Binder design against a bacterial GAF domain

The target was a GAF domain-containing protein from Thermoactinomycetaceae, possibly a single domain of it. Its site comprised an exposed β-strand with neighbouring loops and helices.

Target sequence: MHKAELLDELRSRIGVASDRCTGNIEELYGFVCDSLYEEMPCYQSVSIYQLSKTHFIRQVHAGNETLPANIPFGEGLFSIAAVRGSMVHEYIRQQSQVFVPFYFGHHLIGQLVVVSKLQQMIDEEEVSLFCELASLFETKVNEFGAPHG

Starting design, a 72-residue minibinder: MSKEEELLAQAEEFLRRMRESNKAGKKIEVLTQEFKPATDFITGEPLLELTVIIKVKGERKEQIIIFRKPLN

Modelled complex:
Amino acid sequence: MHKAELLDELRSRIGVASDRCTGNIEELYGFVCDSLYEEMPCYQSVSIYQLSKTHFIRQVHAGNETLPANIPFGEGLFSIAAVRGSMVHEYIRQQSQVFVPFYFGHHLIGQLVVVSKLQQMIDEEEVSLFCELASLFETKVNEFGAPHG
Amino acid sequence: MSKEEELLAQAEEFLRRMRESNKAGKKIEVLTQEFKPATDFITGEPLLELTVIIKVKGERKEQIIIFRKPLN
């Protein structure tokens, strides 16, 4: 299957899951991570971290995660993405790592984090999907009210 | 090849692939390219970092793309 068609199918399935999600955003987070990991052959892991007062804490995860489950705020690419409000794409040691923050108003809720397999590069079409998913999360959190913690 | 040259080559290849996958043919503009030293957050390893900030015409937000190599 051509990548563009695969990404469009993912958009459709995640959209349906989002419409059915009526109050438990973590259920949607889990579905998204599982869907991305299971359907895309190039990902080592897909995770969603939620901001606490002092740490990003991994809430859901699919695949073989090599990043820590708890990451202090103020250091690393997690903080750069969060402070700038921008997607950050890092390529190091023949892997891509993409960090996509999402917000409720001006409050950071969390980040979608996708790590590629070795010698794989995440491209613009995939990044575009991740940014769309972040926007979807922002919409769903807004529908459910203020973010946790 | 120097670490800087290796990182520039990676950035050029990334941009090439990005332009090839650009279905809409939107202009991709490189706004900045900057080298700096960095530290791997997890391992403490010293790194050389190339930060490339790009803008895709029609998109609201810039994209930050970071290429890193160990200094050793």

Initially, the binder's fourth strand paired with target residues Met87 to Tyr91, while its first helix lay against the target's Met121 and Glu124. Each candidate carried swaps in the best binder so far, called the reference. All structures and binding effects were computed predictions, not experimental findings.

1. Swapping arginine 60 to histidine left the predicted stability of the complex about unchanged. Neither residue made a steady target contact from this binder loop, and the starting design remained the reference.

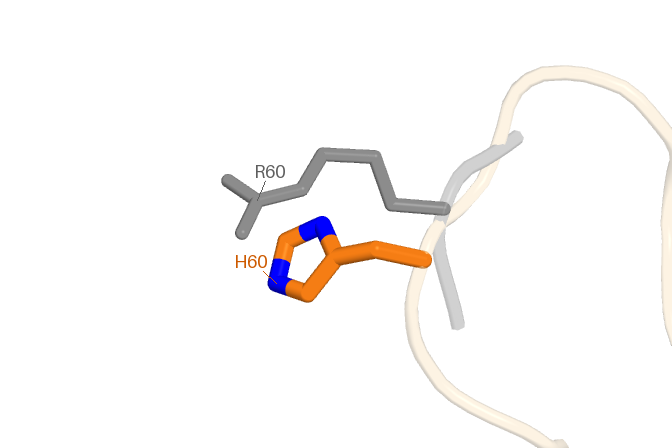
Arginine 60 to histidine, with the old side chain gray and the new orange; target residues, blue in close-ups, were too distant to draw. Each close-up shows one of several predicted models, with close polar atoms joined by dashes; only those that persist from model to model count as bonds in the text.

2. With glutamate 59 to tyrosine and lysine 61 to methionine, predicted binding appeared greatly enhanced. In the binder loop, Glu59 had sat near the like-charged target Glu124; Tyr59 hydrogen-bonded to it and packed against it and Ser128. Met61 traded lysine's hydrogen bond to the target's Gly85 backbone for contact with Ser86, Met87 and Val100, and binder Glu62 gained backbone pairing with Met87. Relieved repulsion and nonpolar packing may both have helped. This became the reference.

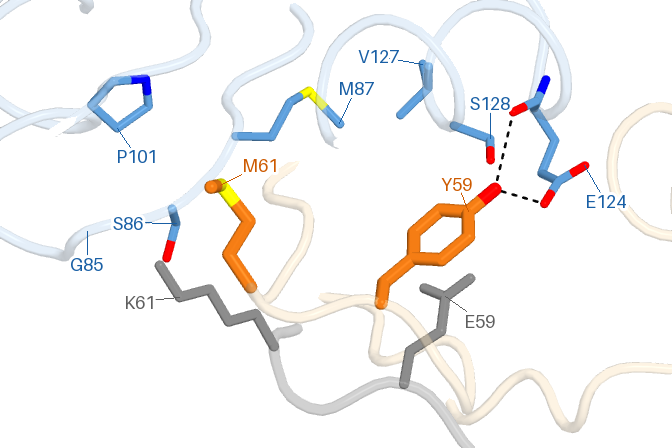
Lysine 61 to methionine and glutamate 59 to tyrosine, with target Met87, Glu124 and Ser128.

3. With serine 21 to alanine, the binder was predicted to hold the target far less firmly, and no reliable bound arrangement emerged. Ser21, in the binder's first helix, had only grazed target Glu124, so the contacts did not explain the loss.

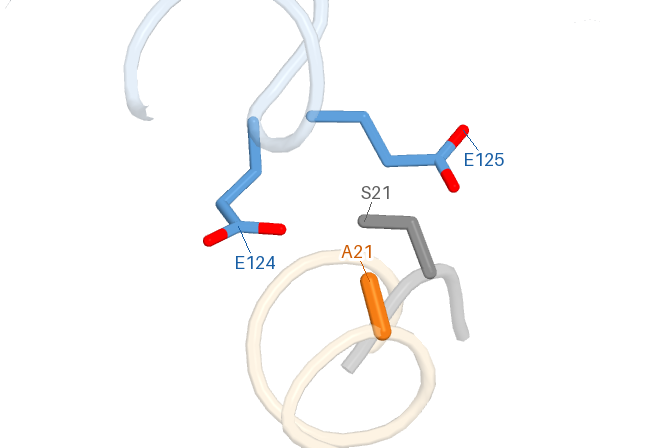
Serine 21 to alanine, beside target Glu124 and Glu125.

4. For methionine 61 to histidine, isoleucine 66 to tryptophan and phenylalanine 67 to tyrosine, the computed call was far worse. The binder could not be placed with confidence. Its Met61 had packed around target Met87, Ile66 had paired with the target strand, and Phe67 had rested on target Tyr91. Added polarity or bulk may have disturbed that fit.

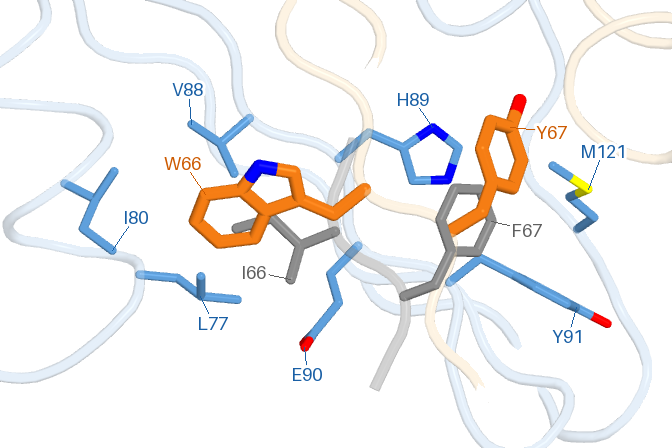
Isoleucine 66 to tryptophan and phenylalanine 67 to tyrosine, with target His89, Glu90 and Tyr91.

5. Swapping glutamine 63 to methionine and isoleucine 64 to valine strongly destabilized the modelled complex, leaving its geometry uncertain. On the binder's fourth strand, Gln63 had touched target Met87, and Ile64 had lain against target Arg84, Ser86 and Val88. The shorter valine may have underfilled that space, although neither swap was isolated.

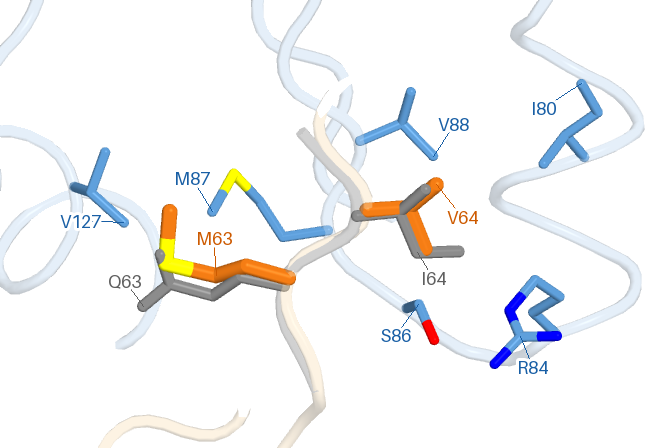
Isoleucine 64 to valine and glutamine 63 to methionine, with target Arg84, Met87 and Val88.

6. In the presence of phenylalanine 41 to proline and arginine 68 to lysine, predicted binding appeared diminished. Binder Lys68 kept arginine's contacts, including the salt bridge to target Glu90, but Pro41 lost the loop's packing against target Ile71 and Gly76. Binder Ile42 and Glu45 also lost their respective contacts with target Pro68 and Arg93, pointing to the loop as the likelier cause.

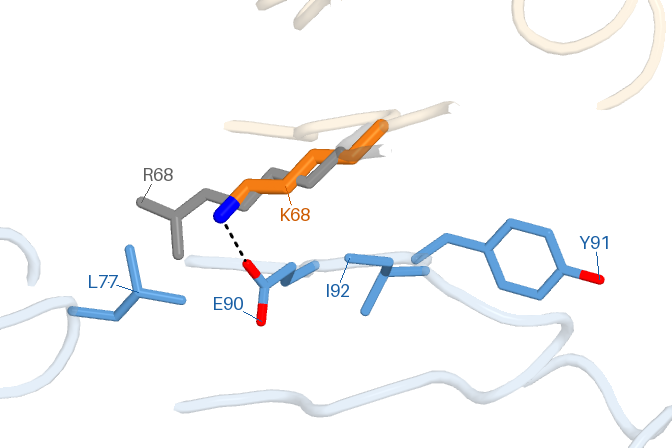
Arginine 68 to lysine, with target Glu90, Tyr91 and Ile92.

7. With isoleucine 53 to arginine, arginine 68 to glutamine and proline 70 to leucine, the modelled binder held the target far less firmly. Arg53, on its third strand, turned a marginal contact with target Arg84 into a meeting of positive charges. Gln68 lost the salt bridge to target Glu90 and the backbone bond to Tyr91, while Leu70 lost a faint contact with target Arg93. Both charge changes plausibly hurt.

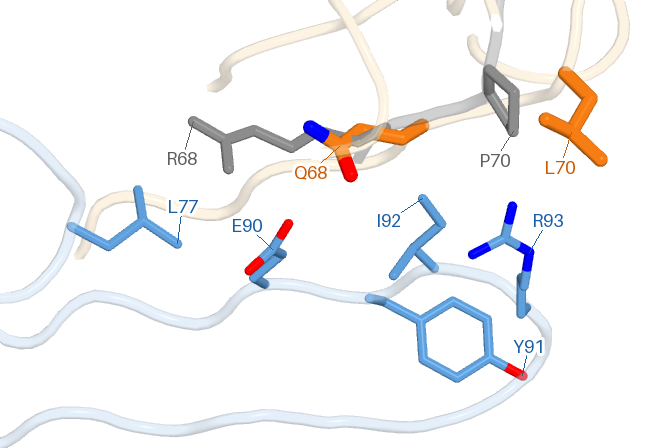
Arginine 68 to glutamine and proline 70 to leucine, with target Glu90, Ile92 and Arg93.

8. For methionine 18 to histidine and phenylalanine 41 to isoleucine, the predicted call was worse. His18, in the binder helix, kept the packing against target Glu124 and added a hydrogen bond. Ile41 only brushed target Glu75 and Gly76 and no longer reached Ile71, again suggesting that the phenyl ring mattered.

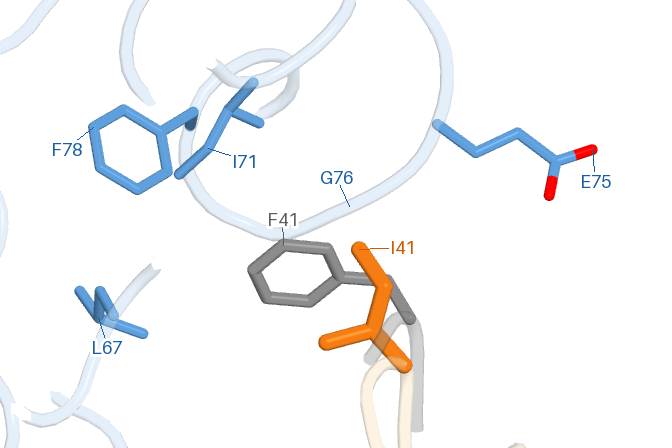
Phenylalanine 41 to isoleucine, with target Ile71, Glu75 and Gly76.

9. Swapping isoleucine 53 to tyrosine, isoleucine 66 to phenylalanine and arginine 68 to leucine was predicted to destabilize the complex severely. No dependable structure resulted. Leucine could not replace arginine's salt bridge to target Glu90, and the rings may have crowded target Arg84 or the paired strands.

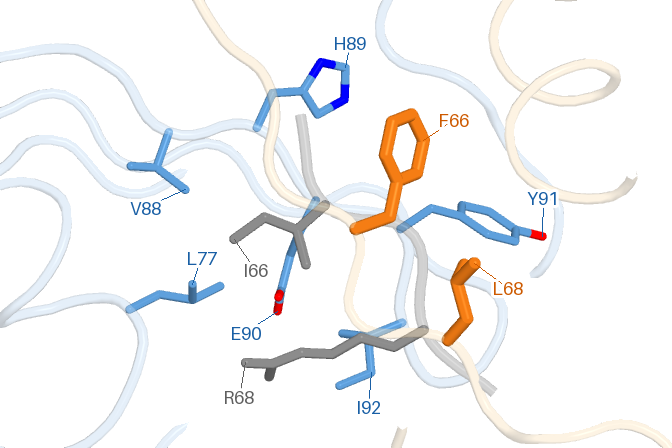
Arginine 68 to leucine and isoleucine 66 to phenylalanine, with target His89, Glu90 and Tyr91.

10. With methionine 18 to glutamine and methionine 61 to phenylalanine, computed binding appeared diminished. Gln18 exchanged packing against target Glu124 for hydrogen bonds to the Ile122 and Glu124 backbone and contact with Asp123. Phe61 kept methionine's partners and reached as far as target Cys131 and Ala134. Binder Gln10 left target Tyr91, but the generally broader contacts did not explain the decline.

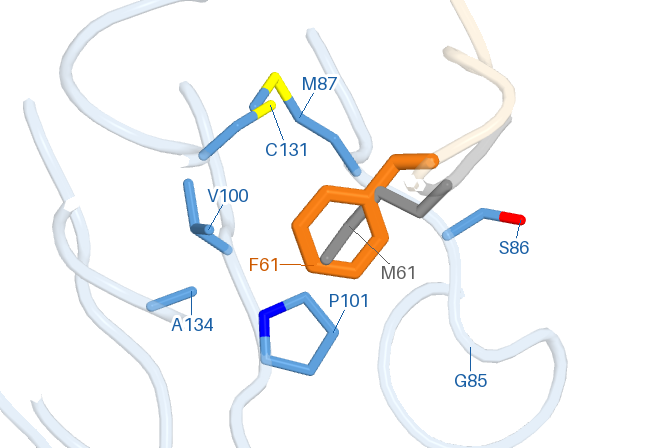
Methionine 61 to phenylalanine, with target Met87, Val100, Cys131 and Ala134.

11. With isoleucine 42 to valine and isoleucine 64 to leucine, the binder was expected to hold the target less firmly. Its shorter Val42 scarcely reached target Pro68, and Leu64 kept its backbone pairing but lost target Ser86. Side-chain shape therefore seemed to matter at one or both positions.

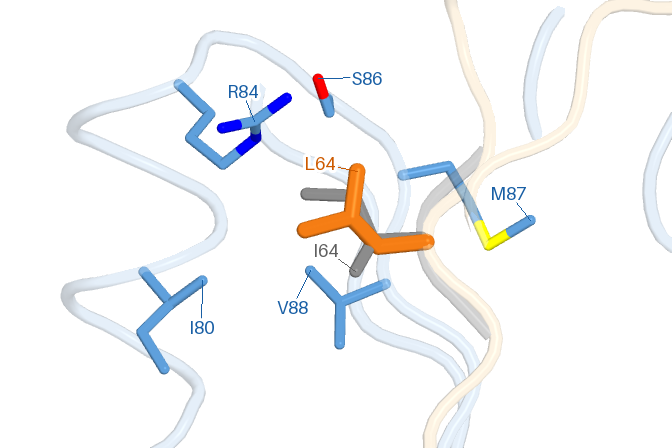
Isoleucine 64 to leucine, with target Arg84, Ser86 and Val88.

12. For methionine 18 to phenylalanine, the computed call was far better. Methionine had packed only against target Glu124, whereas the ring also covered Met121 and Asp123. Binder Phe14, Arg17 and Ser21 gained contacts with target Tyr91, Met121 and Asp123, respectively. The broad ring apparently seated the helix better, outweighing contacts lost by binder Gln10, Glu45 and Leu47. This became the reference.

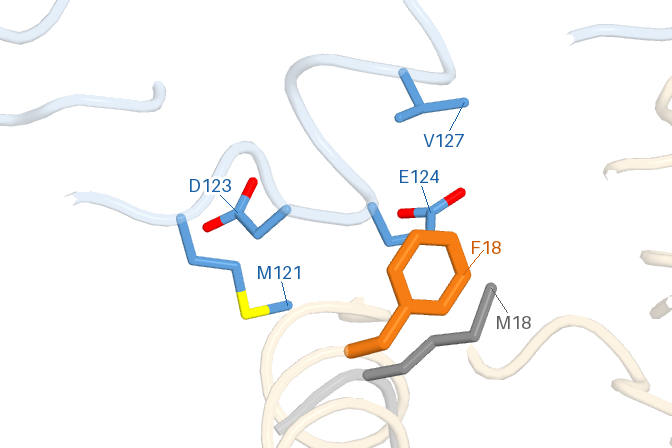
Methionine 18 to phenylalanine, with target Met121, Asp123 and Glu124.

13. Swapping phenylalanine 18 to tyrosine and isoleucine 66 to asparagine strongly destabilized the predicted complex. Both kept the earlier contacts, Tyr18 adding target Val127 and Asn66 a hydrogen bond to target Glu90. However, binder Lys26 lost its bond to target Ser128, and Tyr59 lost target Met87 and the Glu124 backbone. Either new polar group may have shifted the fit.

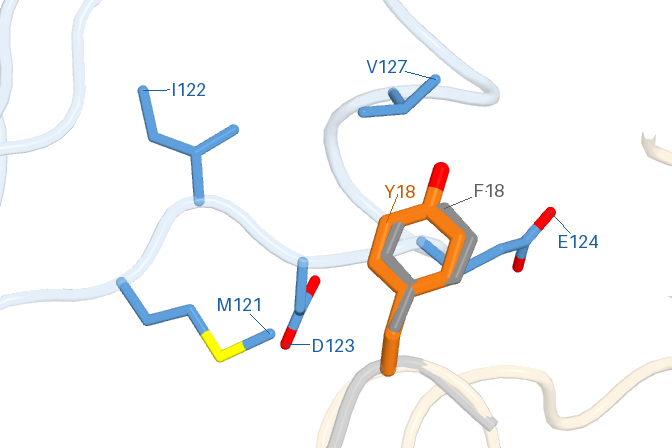
Phenylalanine 18 to tyrosine, with target Met121, Glu124 and Val127.

14. In the presence of arginine 17 to tyrosine, tyrosine 59 to asparagine and arginine 60 to asparagine, modelled binding appeared diminished. Tyr17 added contact with target Asp123. Asn59, however, kept only target Cys131, giving up Met87, Glu124, Val127 and Ser128, and Asn60 lost a salt bridge that arginine now made with target Glu138. These loop losses probably outweighed salt bridges regained at target Arg93.

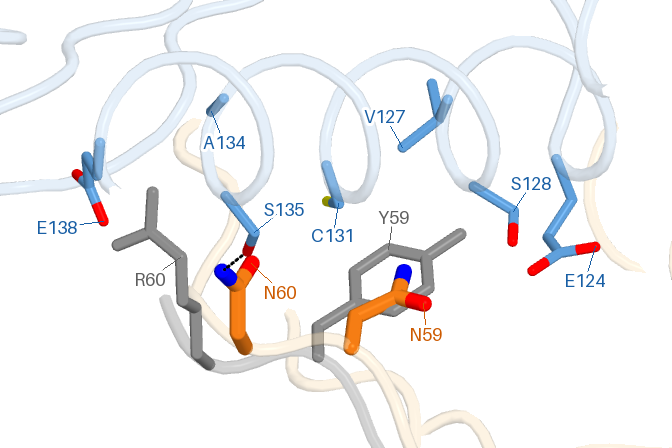
Tyrosine 59 and arginine 60 to asparagine, with target Glu124, Cys131 and Glu138.

15. With phenylalanine 18 to glutamate, the binder was predicted to hold the target far less firmly. Glu18 touched only target Glu124, and binder Phe14 and Arg17 lost packing too. Removing the ring and bringing negative charge to an acidic patch likely loosened the helix.

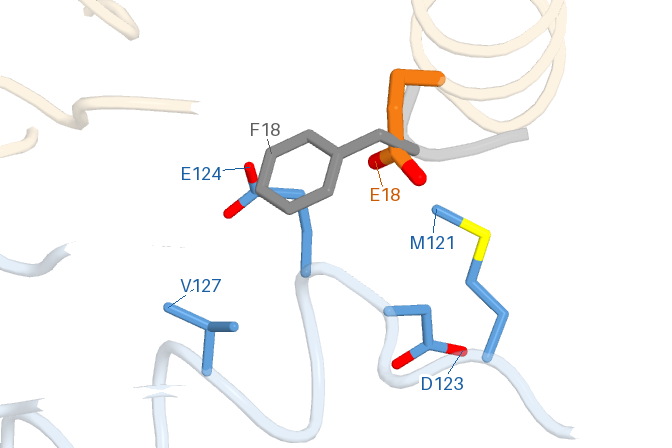
Phenylalanine 18 to glutamate, with target Met121, Asp123 and Glu124.

16. For lysine 26 to valine and methionine 61 to leucine, the predicted call was far worse, with no trustworthy placement of the binder. In the reference, its loop residue Lys26 formed a salt bridge with target Glu124 and a hydrogen bond with Ser128, neither possible for valine's side chain. Branched leucine may also have fitted poorly where methionine had met target Met87 and Pro101.

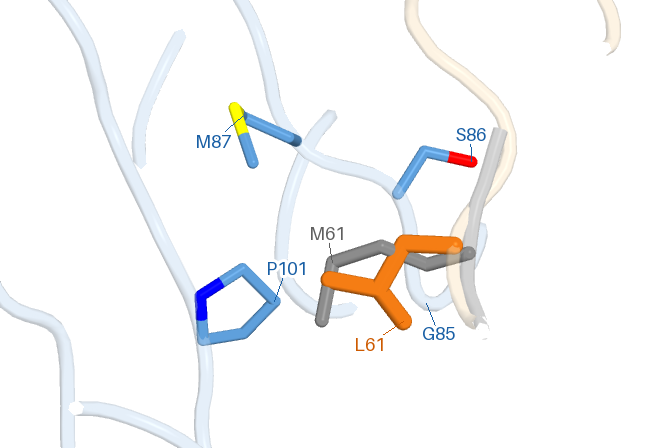
Methionine 61 to leucine, with target Gly85, Ser86, Met87 and Pro101.

17. Swapping arginine 60 to histidine, glutamine 63 to methionine and isoleucine 65 to threonine stabilized the modelled complex. His60 gave up the salt bridge to target Glu138 but kept the Ser135 hydrogen bond and packed against Cys131. Met63 extended beyond target Met87 to His89 and Val127, and Thr65 settled against His89, which isoleucine had only skimmed. Closer packing plausibly helped, though no swap could be credited alone. This became the reference.

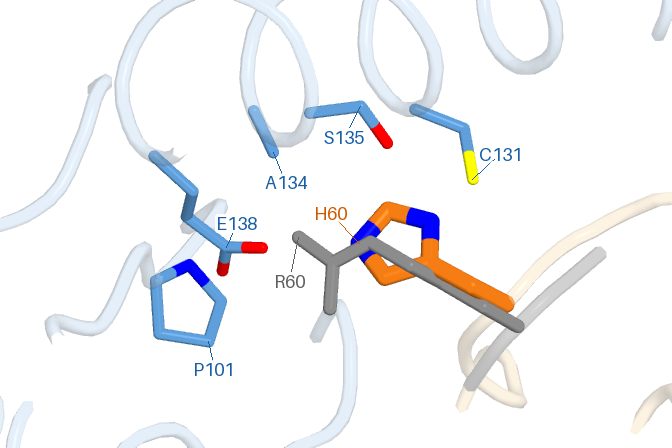
Arginine 60 to histidine, with target Cys131, Ser135 and Glu138.

18. With lysine 26 to leucine, predicted binding appeared greatly diminished, and no convincing complex formed. Leucine, like valine, lacked the charged amine that had engaged target Glu124 and Ser128, and this isolated swap suggested that those bonds were important.

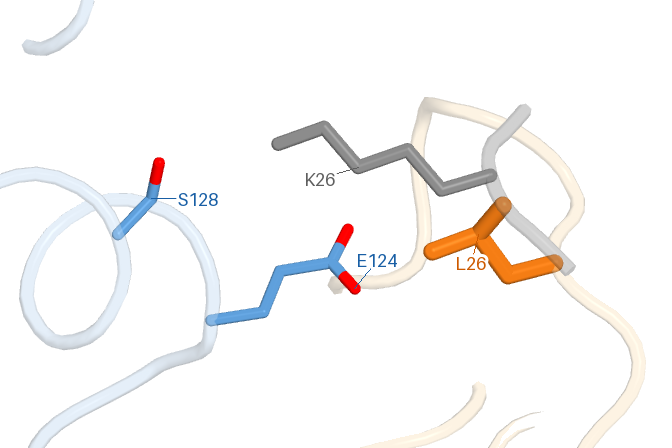
Lysine 26 to leucine, with target Glu124 and Ser128.

The best design was candidate 17, which also carried the swaps of candidates 2 and 12 and was predicted to bind far better than the start.

Final sequence: MSKEEELLAQAEEFLRRFRESNKAGKKIEVLTQEFKPATDFITGEPLLELTVIIKVKGYHMEMITIFRKPLN

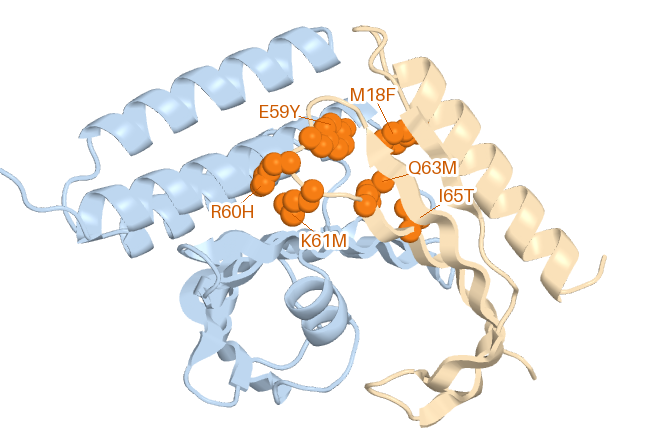
The final complex, with the target pale blue, the binder pale orange and side chains differing from the start as orange spheres.

Overall, the predictions favored a binder whose residues 62 to 68 paired with the target strand from Met87 to Tyr91, with isoleucine at 64 and a positive side chain at 68 facing target Glu90. Around target Glu124, they favored phenylalanine at binder position 18, serine at 21, lysine at 26 and tyrosine at 59. Flexible methionines at binder positions 61 and 63 covered target Met87, and binder Phe41 reached target Ile71. Support for Tyr59, His60, Met61, Met63 and Thr65 came only from combined swaps.

The predictions argued against acidic residues near target Glu124, alanine at binder position 21 and aliphatic residues at 26. Less certainly, they disfavored positive charge near target Arg84, smaller side chains at binder positions 41, 42 and 59, and replacement of the binder's Met61, Ile64 or Ile66.